# Side-chain replacements in a minibinder for a Flavobacteriaceae protein

The target was an orphan protein from the Flavobacteriaceae, and the sequence used may represent just one of its domains.

Target sequence: MKTFHVSVAMILALLLWTPAETAAQSSRTVAVVEVDRPAKRKIRRKKRRAVRRTLRKLPRGTRTIVWRNVNYYPVRGRYYLARRGVYVRAFPPVGFRIRRLAVKPIRLVVRSRTFWFAEGVFYKKADDGFEVVPTPVGAVVPELPEEAEAIDMNGLASYELNDAIYREVADGYEIIELLDE

Starting minibinder, 64 residues: QRYYFGGYYGRIFYLFYQLWRLLRSGKTKITDEMRRQLRALARRRRFIMSERFYERLMELIRRA

The two are predicted to dock like this:
């Protein structure tokens, strides 16, 4: 059986066929997608609040965690950075520490190592809380956060979150590749 | 940071992901014209990529 090989020329041709984002379309597309994500909840598996990629205001009492001169704002197990008058969804770097997670993490064992997963981030236990670790390829999580982006690989249900590619498997979602390697 | 998009932009991201896979091997060569076009396309769509992925992809395109 012959395998299909994607070439750079084919990728370039496909990219050239997609409409370029204009300045007006870019602003409208970003606003529409943000509105659509909160408003397009008819097919959600759950009736809970959608994960927002942008917050206008932080909840009262939100703590600031400073890491390497960057201010991280933890909100319900997610992290935000202040940008242009709003707070945008971010993922903390490896080595980042937090004393308590505001959500119950999922405990996983991968190749005899224990990890805790919450909202797209993997942690190990540290002496005084949790420490962010590299995403373990081969880990299977039972559910993905709502913000994971579907990639639709020709009938394979695949998703991207935090520079990791997840593929749907029988018992959840397997991390198959890291984009920052 | 970047915004995550489903559907249309998910397909565009998939194309950049496939490009990254092809170029990271170091064996794929491209013409100077292809390089210029790919850099322009990636720059215009930077908002759908993380900063780290975008920087790595741009370096791979430059070096190919």
């Amino acid at each position: 059986m012959k395998t299909f090989h994607v070439s750079v020329a084919m990728i370039l041709a496909l990219l050239l066929w997609t409409p370029a984002e204009t300045a007006a379309q870019s602003s409208r597309t970003v606003a529409v997608v943000e509105v659509d994500r909160p408003a397009k909840r008819k097919i959600r598996r759950k009736k809970r609040r959608a994960v927002r990629r942008t917050l206008r205001k932080l909840p009262r009492g939100t703590r600031t965690i400073v890491w390497r001169n960057v201010n991280y704002y933890p909100v319900r197990g997610r992290y935000y950075l202040a940008r242009r008058g709003v707070y945008v969804r971010a993922f903390p770097p490896v080595g980042f520490r937090i004393r308590r997670l505001a959500v119950k993490p999922i405990r996983l064992v991968v190749r005899s190592r224990t990890f805790w997963f919450a909202e797209g981030v993997f942690y190990k236990k540290a002496d005084d809380g949790f420490e962010v670790v590299p995403t373990p390829v081969g880990a299977v999580v039972p559910e993905l956060p709502e913000e994971a982006e579907a990639i639709d690989m020709n009938g394979l249900a695949s998703y991207e979150l935090n520079d990791a590619i997840y593929r749907e498997v029988a018992d959840g979602y397997e991390i198959i590749e890291l984009l920052d390697e | 940071q970047r915004y995550y998009f489903g559907g249309y932009y998910g397909r565009i991201f998939y194309l950049f992901y496939q490009l990254w896979r092809l170029l990271r091997s170091g064996k794929t060569k491209i013409t100077d014209e292809m390089r210029r076009q790919l850099r322009a396309l990636a720059r215009r769509r930077r908002f759908i990529m993380s900063e780290r992925f975008y920087e790595r992809l741009m370096e791979l395109i430059r070096r190919a």

The site combined a hydrophobic helix near the target's N-terminus, including Val8, Ile11, Leu12 and Leu15, with strands and loops where Ile151, Met153 and Leu179 lay among acidic residues such as Glu160, Asp163 and Glu177. The binder engaged it through three helices and their loops.

All structures and effects on binding here were a prediction model's presumably reasonable guesses, not measurements. Each candidate carried replacements in the binder and was compared with the incumbent, the best design up to that point.

## Leucine 19 to methionine

Leu19, in the binder's first helix, packed against target Val8 and Ile11. One would expect the methionine variant to bind more weakly than the incumbent, and it was dropped. The model could not place it reliably. Methionine is also hydrophobic, but its longer, more flexible chain may have fitted less snugly.

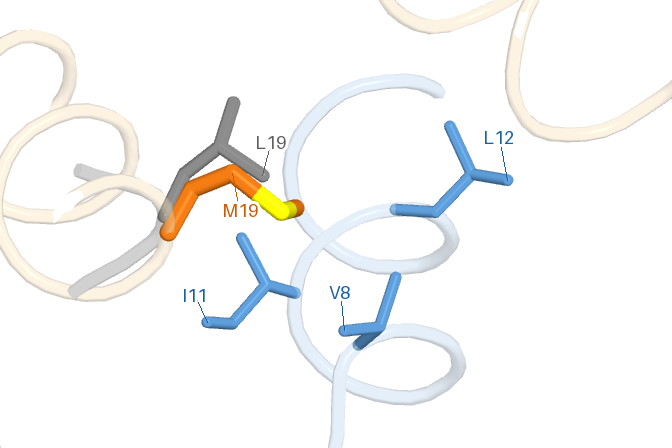
Leucine 19 to methionine near target Val8, Ile11 and Leu12, with the old side chain gray, the new one orange and target residues blue. The close-ups each come from a single predicted structure, whose polar contacts are dashed; the text counts only contacts that most of the models share.

## Tyrosine 4 to phenylalanine

Tyr4, in the binder's N-terminal loop, had no persistent partner. Phenylalanine seemed to leave predicted affinity about intact, and the incumbent stayed. The pose shifted, Phe4 lay against target Glu149, and binder Arg45 gained a salt bridge to target Glu21. The hydroxyl was apparently dispensable.

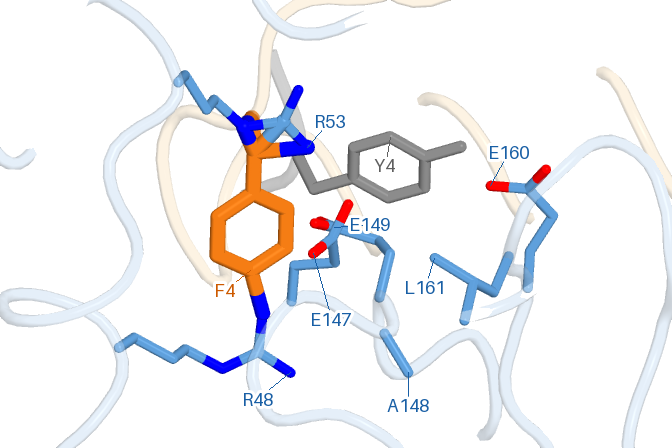
Tyrosine 4 to phenylalanine near target Arg53, Glu147 and Glu149.

## Leucine 19 to isoleucine

This candidate put an isomer in place of the leucine touching target Val8 and Ile11. Per the model, isoleucine probably lowered affinity, so leucine stayed. No dependable pose emerged. Together with the methionine result, this suggested that shape mattered here beyond hydrophobicity alone.

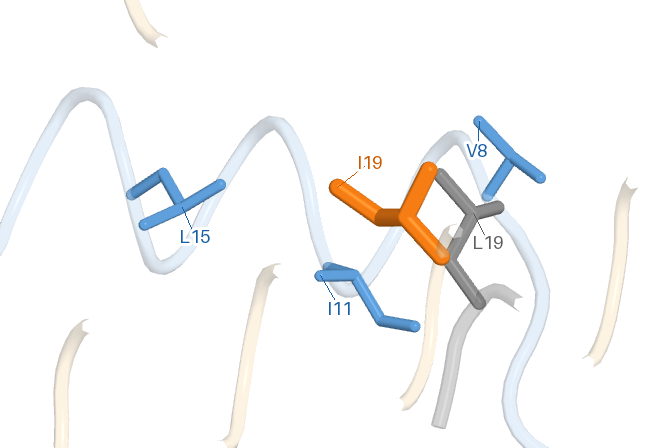
Leucine 19 to isoleucine near target Val8, Ile11 and Leu15.

## Leucine 15 to valine and leucine 19 to isoleucine

Binder Leu15 rested on target Leu14 and Leu15, one helical turn from Leu19 and its partners, target Val8 and Ile11. One would expect this double variant to bind more weakly, and it was set aside. Its placement was uncertain. Both new residues branch at the beta carbon, which suits helices less well, but Ile19 alone had already been unfavorable, leaving valine's share unknown.

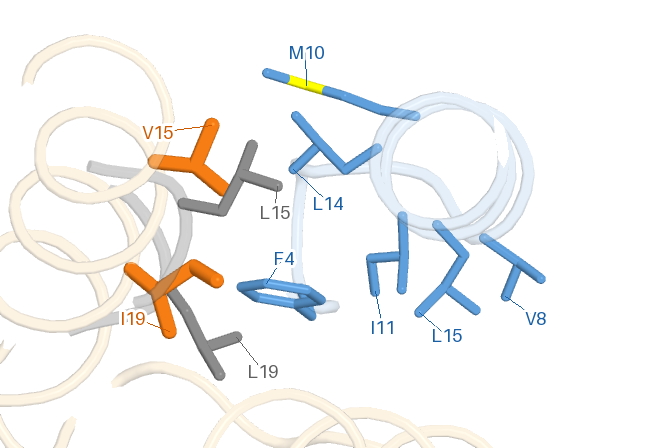
Leucine 15 to valine and leucine 19 to isoleucine near target Val8, Ile11, Leu14 and Leu15.

## Glycine 10 to valine and threonine 28 to valine

Gly10, in the first helix, grazed target Glu149, Ala150 and Ile151, while loop residue Thr28 brushed target Val8. The pair seemed to leave modelled affinity roughly unchanged and was not kept. In a shifted pose, Val10 met target Val33, and Val28 still only skimmed Val8. Binder Trp20 gained packing on target Leu178, but binder Tyr8 lost its hold on target Pro19, so gains and losses may have cancelled.

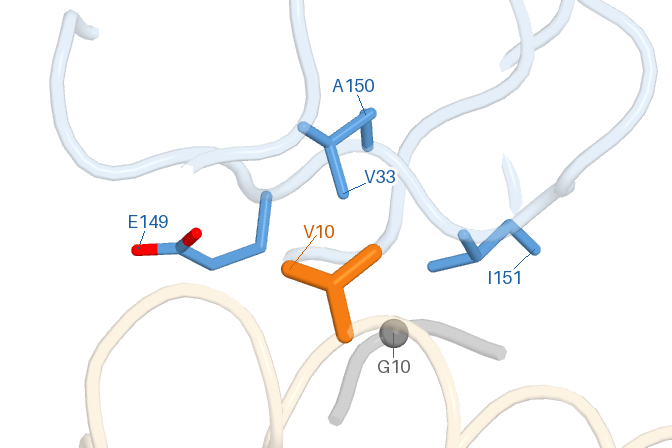
Glycine 10 to valine near target Val33, Glu149, Ala150 and Ile151.

## Tyrosine 4 to arginine

Here the loosely engaged loop tyrosine gave way to a positive charge. Per the model, arginine probably boosted affinity, and this candidate became the incumbent. Arg4 only grazed target Arg53, Glu147 and Glu149, and binder Tyr14 lost its packing on target Ile151. Attraction to the glutamates was conceivable, but the contacts did not explain the gain.

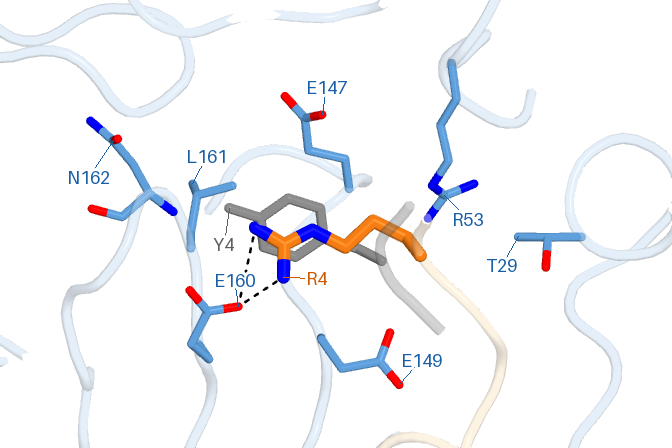
Tyrosine 4 to arginine near target Arg53, Glu147 and Glu149.

## Glutamine 1 to valine

Gln1, at the binder's tip, made no lasting contact. One would expect the valine variant to bind more weakly, so glutamine was retained. The pose moved, and Val1 made glancing contact with target Glu146. A nonpolar group offers a carboxylate little, though so faint a contact hardly accounted for the result.

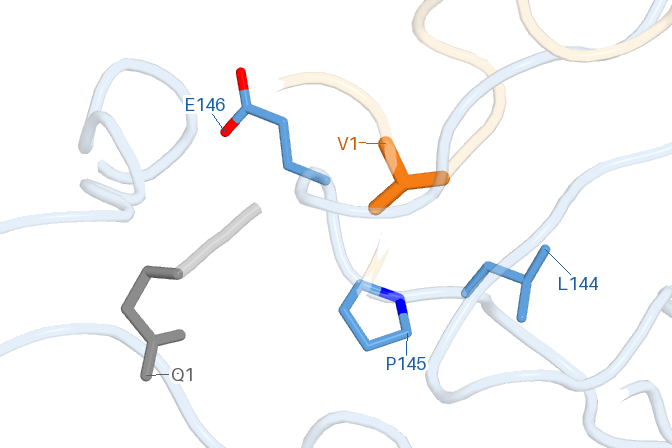
Glutamine 1 to valine near target Leu144, Pro145 and Glu146, with the old binder laid onto the new pose.

## Arginine 24 to lysine and phenylalanine 53 to leucine

Arg24, in the first helix, formed a salt bridge with target Glu177, and Phe53, in the third, packed on target Leu179. The pair seemed to diminish predicted affinity sharply and was discarded. The model settled on no convincing complex. Lysine kept the charge while leucine gave up an aromatic surface, but their effects could not be separated.

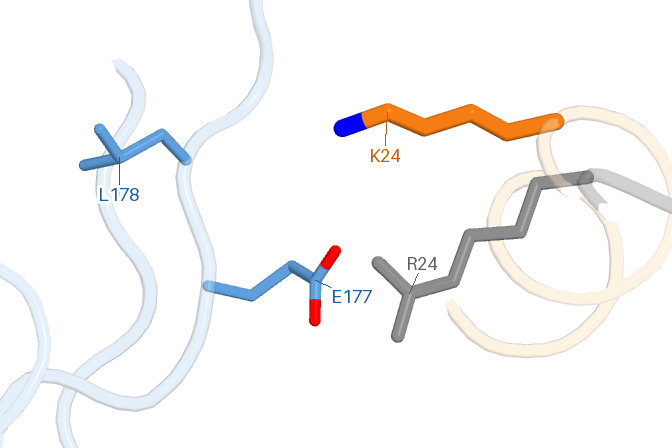
Arginine 24 to lysine near target Glu177 and Leu178.

## Tryptophan 20 to phenylalanine and serine 50 to threonine

Trp20, in the first helix, lay on target Glu177 and Leu179. Ser50, in the loop before the third helix, hydrogen-bonded to target Asp163. Per the model, the pair probably boosted affinity, and both were carried forward.

Phe20 kept the same partners, while Thr50 packed on target Glu149 and Glu160 and hydrogen-bonded to the latter. The pose shifted: binder Gly10 formed a backbone-to-backbone hydrogen bond with target Asn154, and binder Tyr3 reached target Ala150. Binder Phe13 traded target Glu160 and Leu179 for Met153, and binder Tyr17 also left Leu179. This reseating may have produced the gain, though neither replacement was isolated.

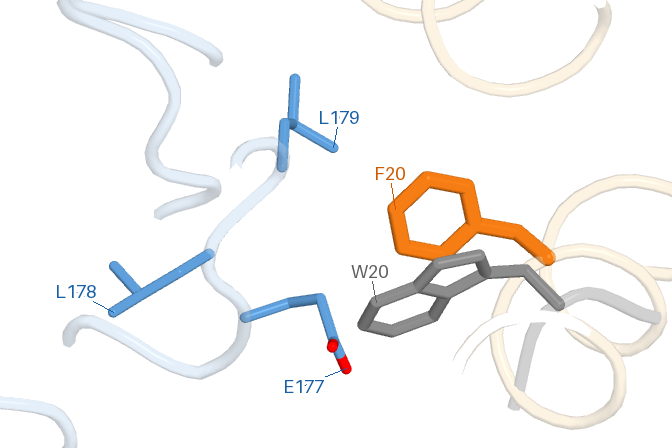
Tryptophan 20 to phenylalanine near target Glu177, Leu178 and Leu179.

## Tyrosine 3 to phenylalanine and phenylalanine 13 to tryptophan

Loop residue Tyr3 touched target Val33 and Ala150, and Phe13, in the first helix, sat on target Ile151 and Met153. One would expect this variant to bind far more weakly, and the incumbent stood. No reliable pose was found. The larger indole may have crowded the target's strand, although the missing hydroxyl at position 3 could also have mattered.

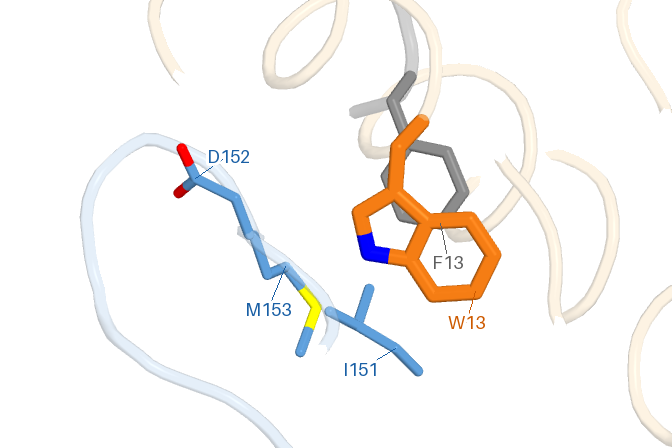
Phenylalanine 13 to tryptophan near target Ile151, Asp152 and Met153.

## Arginine 2 to leucine and arginine 24 to lysine

Arg2, in the N-terminal loop, had no regular partner. Arg24 paired with target Glu177 and hydrogen-bonded to the backbone of target Leu178. The replacements seemed to enhance predicted affinity, giving a new incumbent.

Lys24 preserved those interactions and also packed on target Glu181. Leu2 remained unengaged, and binder Tyr3 lost target Ala150. Lysine plausibly suited this acidic stretch, though credit could not be assigned. Its acceptance cast suspicion on Leu53 in the earlier pairing, albeit in a different background.

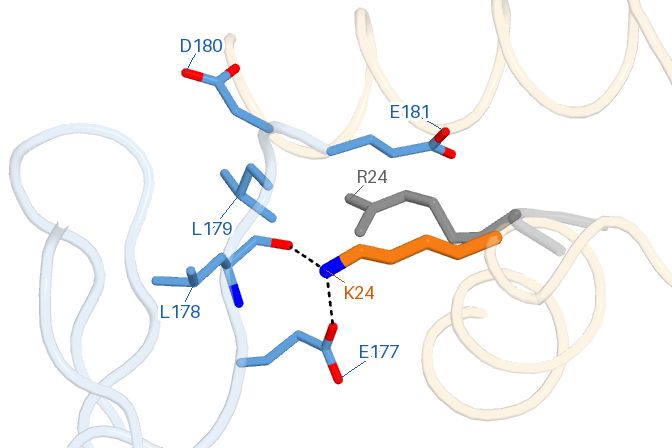
Arginine 24 to lysine near target Glu177, Leu178 and Glu181.

## Phenylalanine 13 to tyrosine and leucine 41 to tyrosine

Phe13 contacted target Ile151 and Met153, and Leu41, in the second helix, contacted target Leu15 and Leu16. Per the model, the tyrosines probably lowered affinity greatly, and neither was kept.

Both retained the old packing. Tyr41 even added hydrogen bonds to target Thr18 and the Leu15 backbone, and binder Phe53 packed on target Ile165 and Leu179. However, target Glu177 lost its hydrogen bond from binder Tyr17 and its salt bridge with binder Arg21. Those losses, or the cost of burying hydroxyls, may have outweighed the additions.

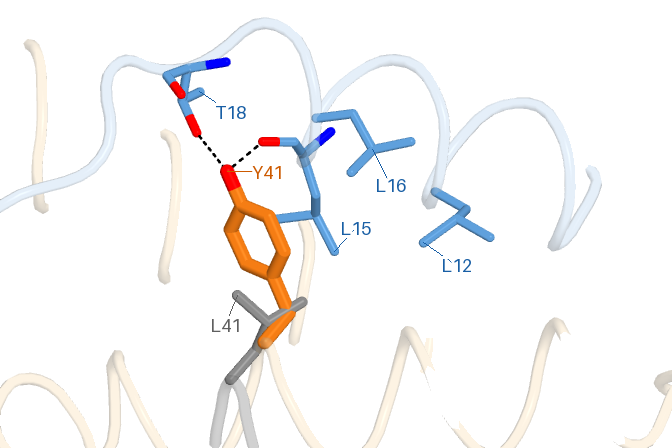
Leucine 41 to tyrosine near target Leu12, Leu15, Leu16 and Thr18.

## Tyrosine 8 to threonine and arginine 52 to tyrosine

Tyr8, in the first helix, packed on target Thr18 and Pro19 and hydrogen-bonded to the proline's backbone. Arg52, in the third helix, lay against target Leu179 and Asp163, forming a salt bridge with the aspartate. One would expect this variant to bind much more weakly, and it was rejected. Its pose was unresolved. Losing the charge beside Asp163 was a plausible cause, confounded by the shortened side chain at position 8.

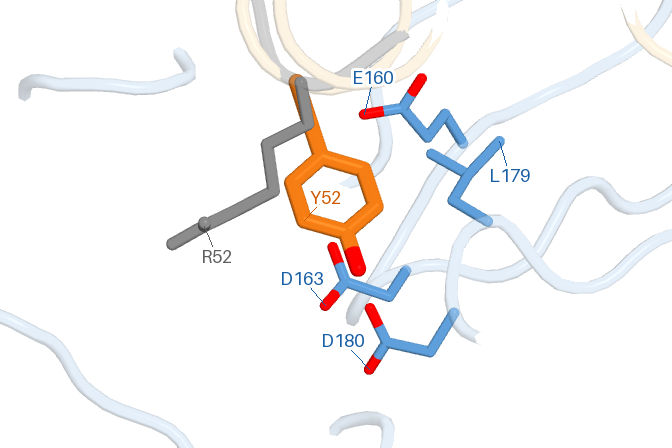
Arginine 52 to tyrosine near target Asp163, Leu179 and Asp180, with the variant laid onto the earlier design's pose.

## Arginine 4 to glutamate, tyrosine 17 to threonine and glutamate 51 to tryptophan

Arg4 now leaned on target Lys42. Tyr17, in the first helix, packed on target Met153, Ile165 and Glu177 and hydrogen-bonded to that glutamate. Glu51, in the third helix, had no stable partner. The combination seemed to diminish modelled affinity severely and was dropped. It yielded no trustworthy placement. Threonine probably could not span the tyrosine's partners, though the other replacements may have contributed.

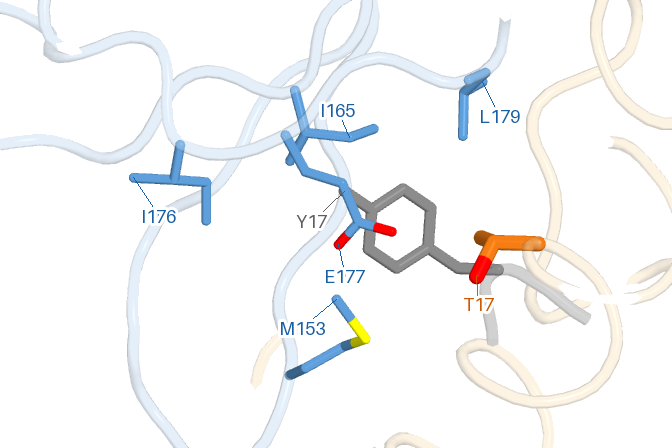
Tyrosine 17 to threonine near target Met153, Ile165 and Glu177.

## Glycine 10 to asparagine and phenylalanine 53 to glutamine

Gly10 made its backbone hydrogen bond with target Asn154, while Phe53 only skirted target Glu160, Ile165 and Leu179. Per the model, this pair probably lowered affinity substantially, so the incumbent remained. The binder could not be positioned with confidence. Valine had been tolerated at position 10 before that bond formed, but the newer pose may have left less room. Alternatively, glutamine may have weakened the third helix's hydrophobic packing.

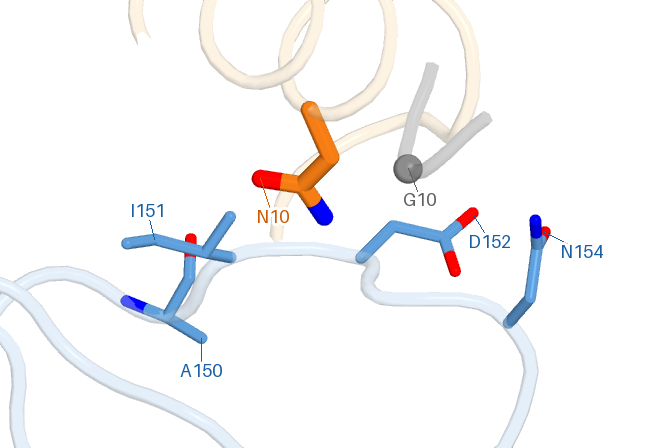
Glycine 10 to asparagine near target Ile151, Asp152 and Asn154.

## Tyrosine 9 to proline, leucine 22 to tyrosine and arginine 52 to leucine

In the first helix, Tyr9 brushed target Lys40, and Leu22 packed on target Ser7 and Val8. Arg52 touched target Leu179 and paired with target Asp163. One would expect this variant to bind far more weakly, and it was not kept. No clear pose resulted. Proline could have disrupted the helix, tyrosine could have crowded Val8, and leucine could not supply the salt bridge.

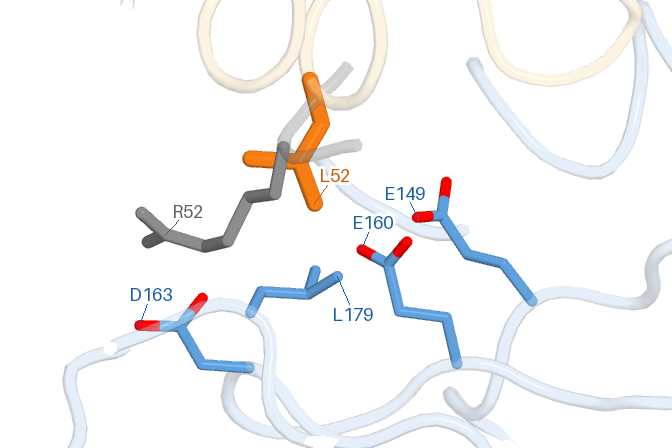
Arginine 52 to leucine near target Glu160, Asp163 and Leu179, with the variant laid onto the earlier design's pose.

## Arginine 4 to tyrosine, tyrosine 8 to glutamine and arginine 44 to methionine

Arg4 rested on target Lys42, Tyr8 held target Thr18 and Pro19, and Arg44, in the second helix, had no consistent contact. The combination seemed to enhance predicted affinity and became the incumbent.

The restored Tyr4 packed on target Asp36, while Gln8 merely grazed target Pro19 and Met44 grazed target Glu21. Removing a positive charge beside Lys42 may have helped in this pose, but the sparse contacts left the gain largely unexplained. Tyr8 was evidently not essential.

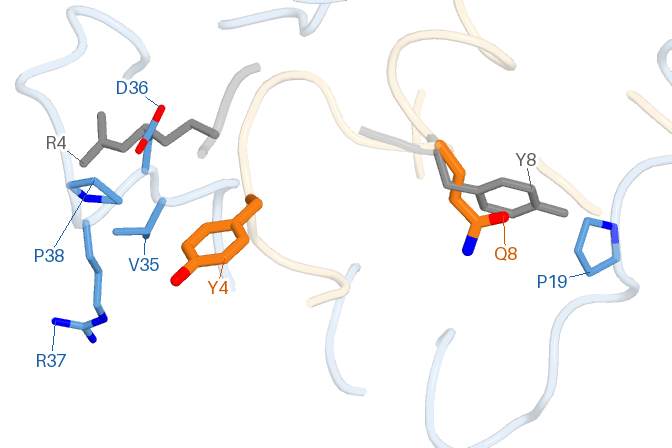
Arginine 4 to tyrosine and tyrosine 8 to glutamine near target Pro19, Asp36 and Arg37, with the old binder laid onto the new pose.

## The resulting design

Best design overall: QLYYFGGQYGRIFYLFYQLFRLLKSGKTKITDEMRRQLRALARMRRFIMTERFYERLMELIRRA

This design differed from the start at Leu2, Gln8, Phe20, Lys24, Met44 and Thr50. It was predicted to bind far better, with a confidently modelled interface.

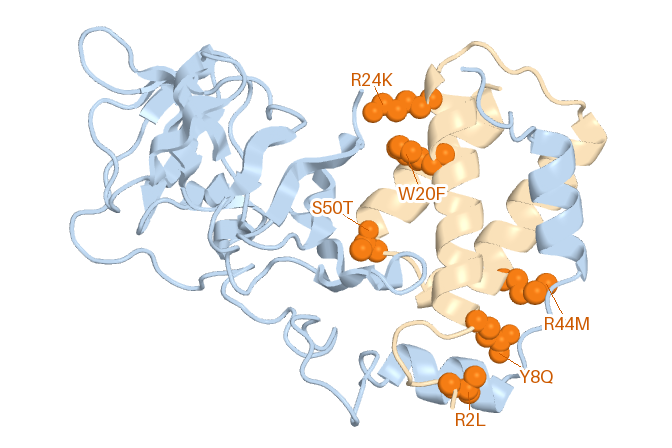
The whole final complex, with the target pale blue, the binder pale orange and side chains that differ from the start as orange spheres.

## What the predictions favored

Against the target's N-terminal helix, the predictions favored aliphatic packing from binder Leu15, Leu19, Leu22, Met34, Leu38 and Leu41, supported by Phe16. Position 19 gave the clearest evidence, preferring leucine to both methionine and isoleucine.

Around target Ile151, Met153, Ile165 and Leu179, they favored the aromatic rings of binder Phe13, Tyr14, Tyr17 and Phe20. Binder Gly10 bonded to the target Asn154 backbone, and binder Phe5, never varied, nestled among target Arg41, Ile43, Asp152 and Leu156.

The acidic residues were best served by positive charges and hydroxyls: binder Tyr17, Arg21 and Lys24 at target Glu177, Thr50 at target Glu160, and Arg52 at target Asp163 and Asp180. Position 4 had no fixed preference across backgrounds.

The predictions argued against enlarging Phe13, shortening Tyr17, removing Arg52's charge, replacing Phe53 or putting proline in the first helix, although each warning came from combined replacements. Extra hydrogen bonds elsewhere did not rescue a candidate that had loosened its hold on target Glu177.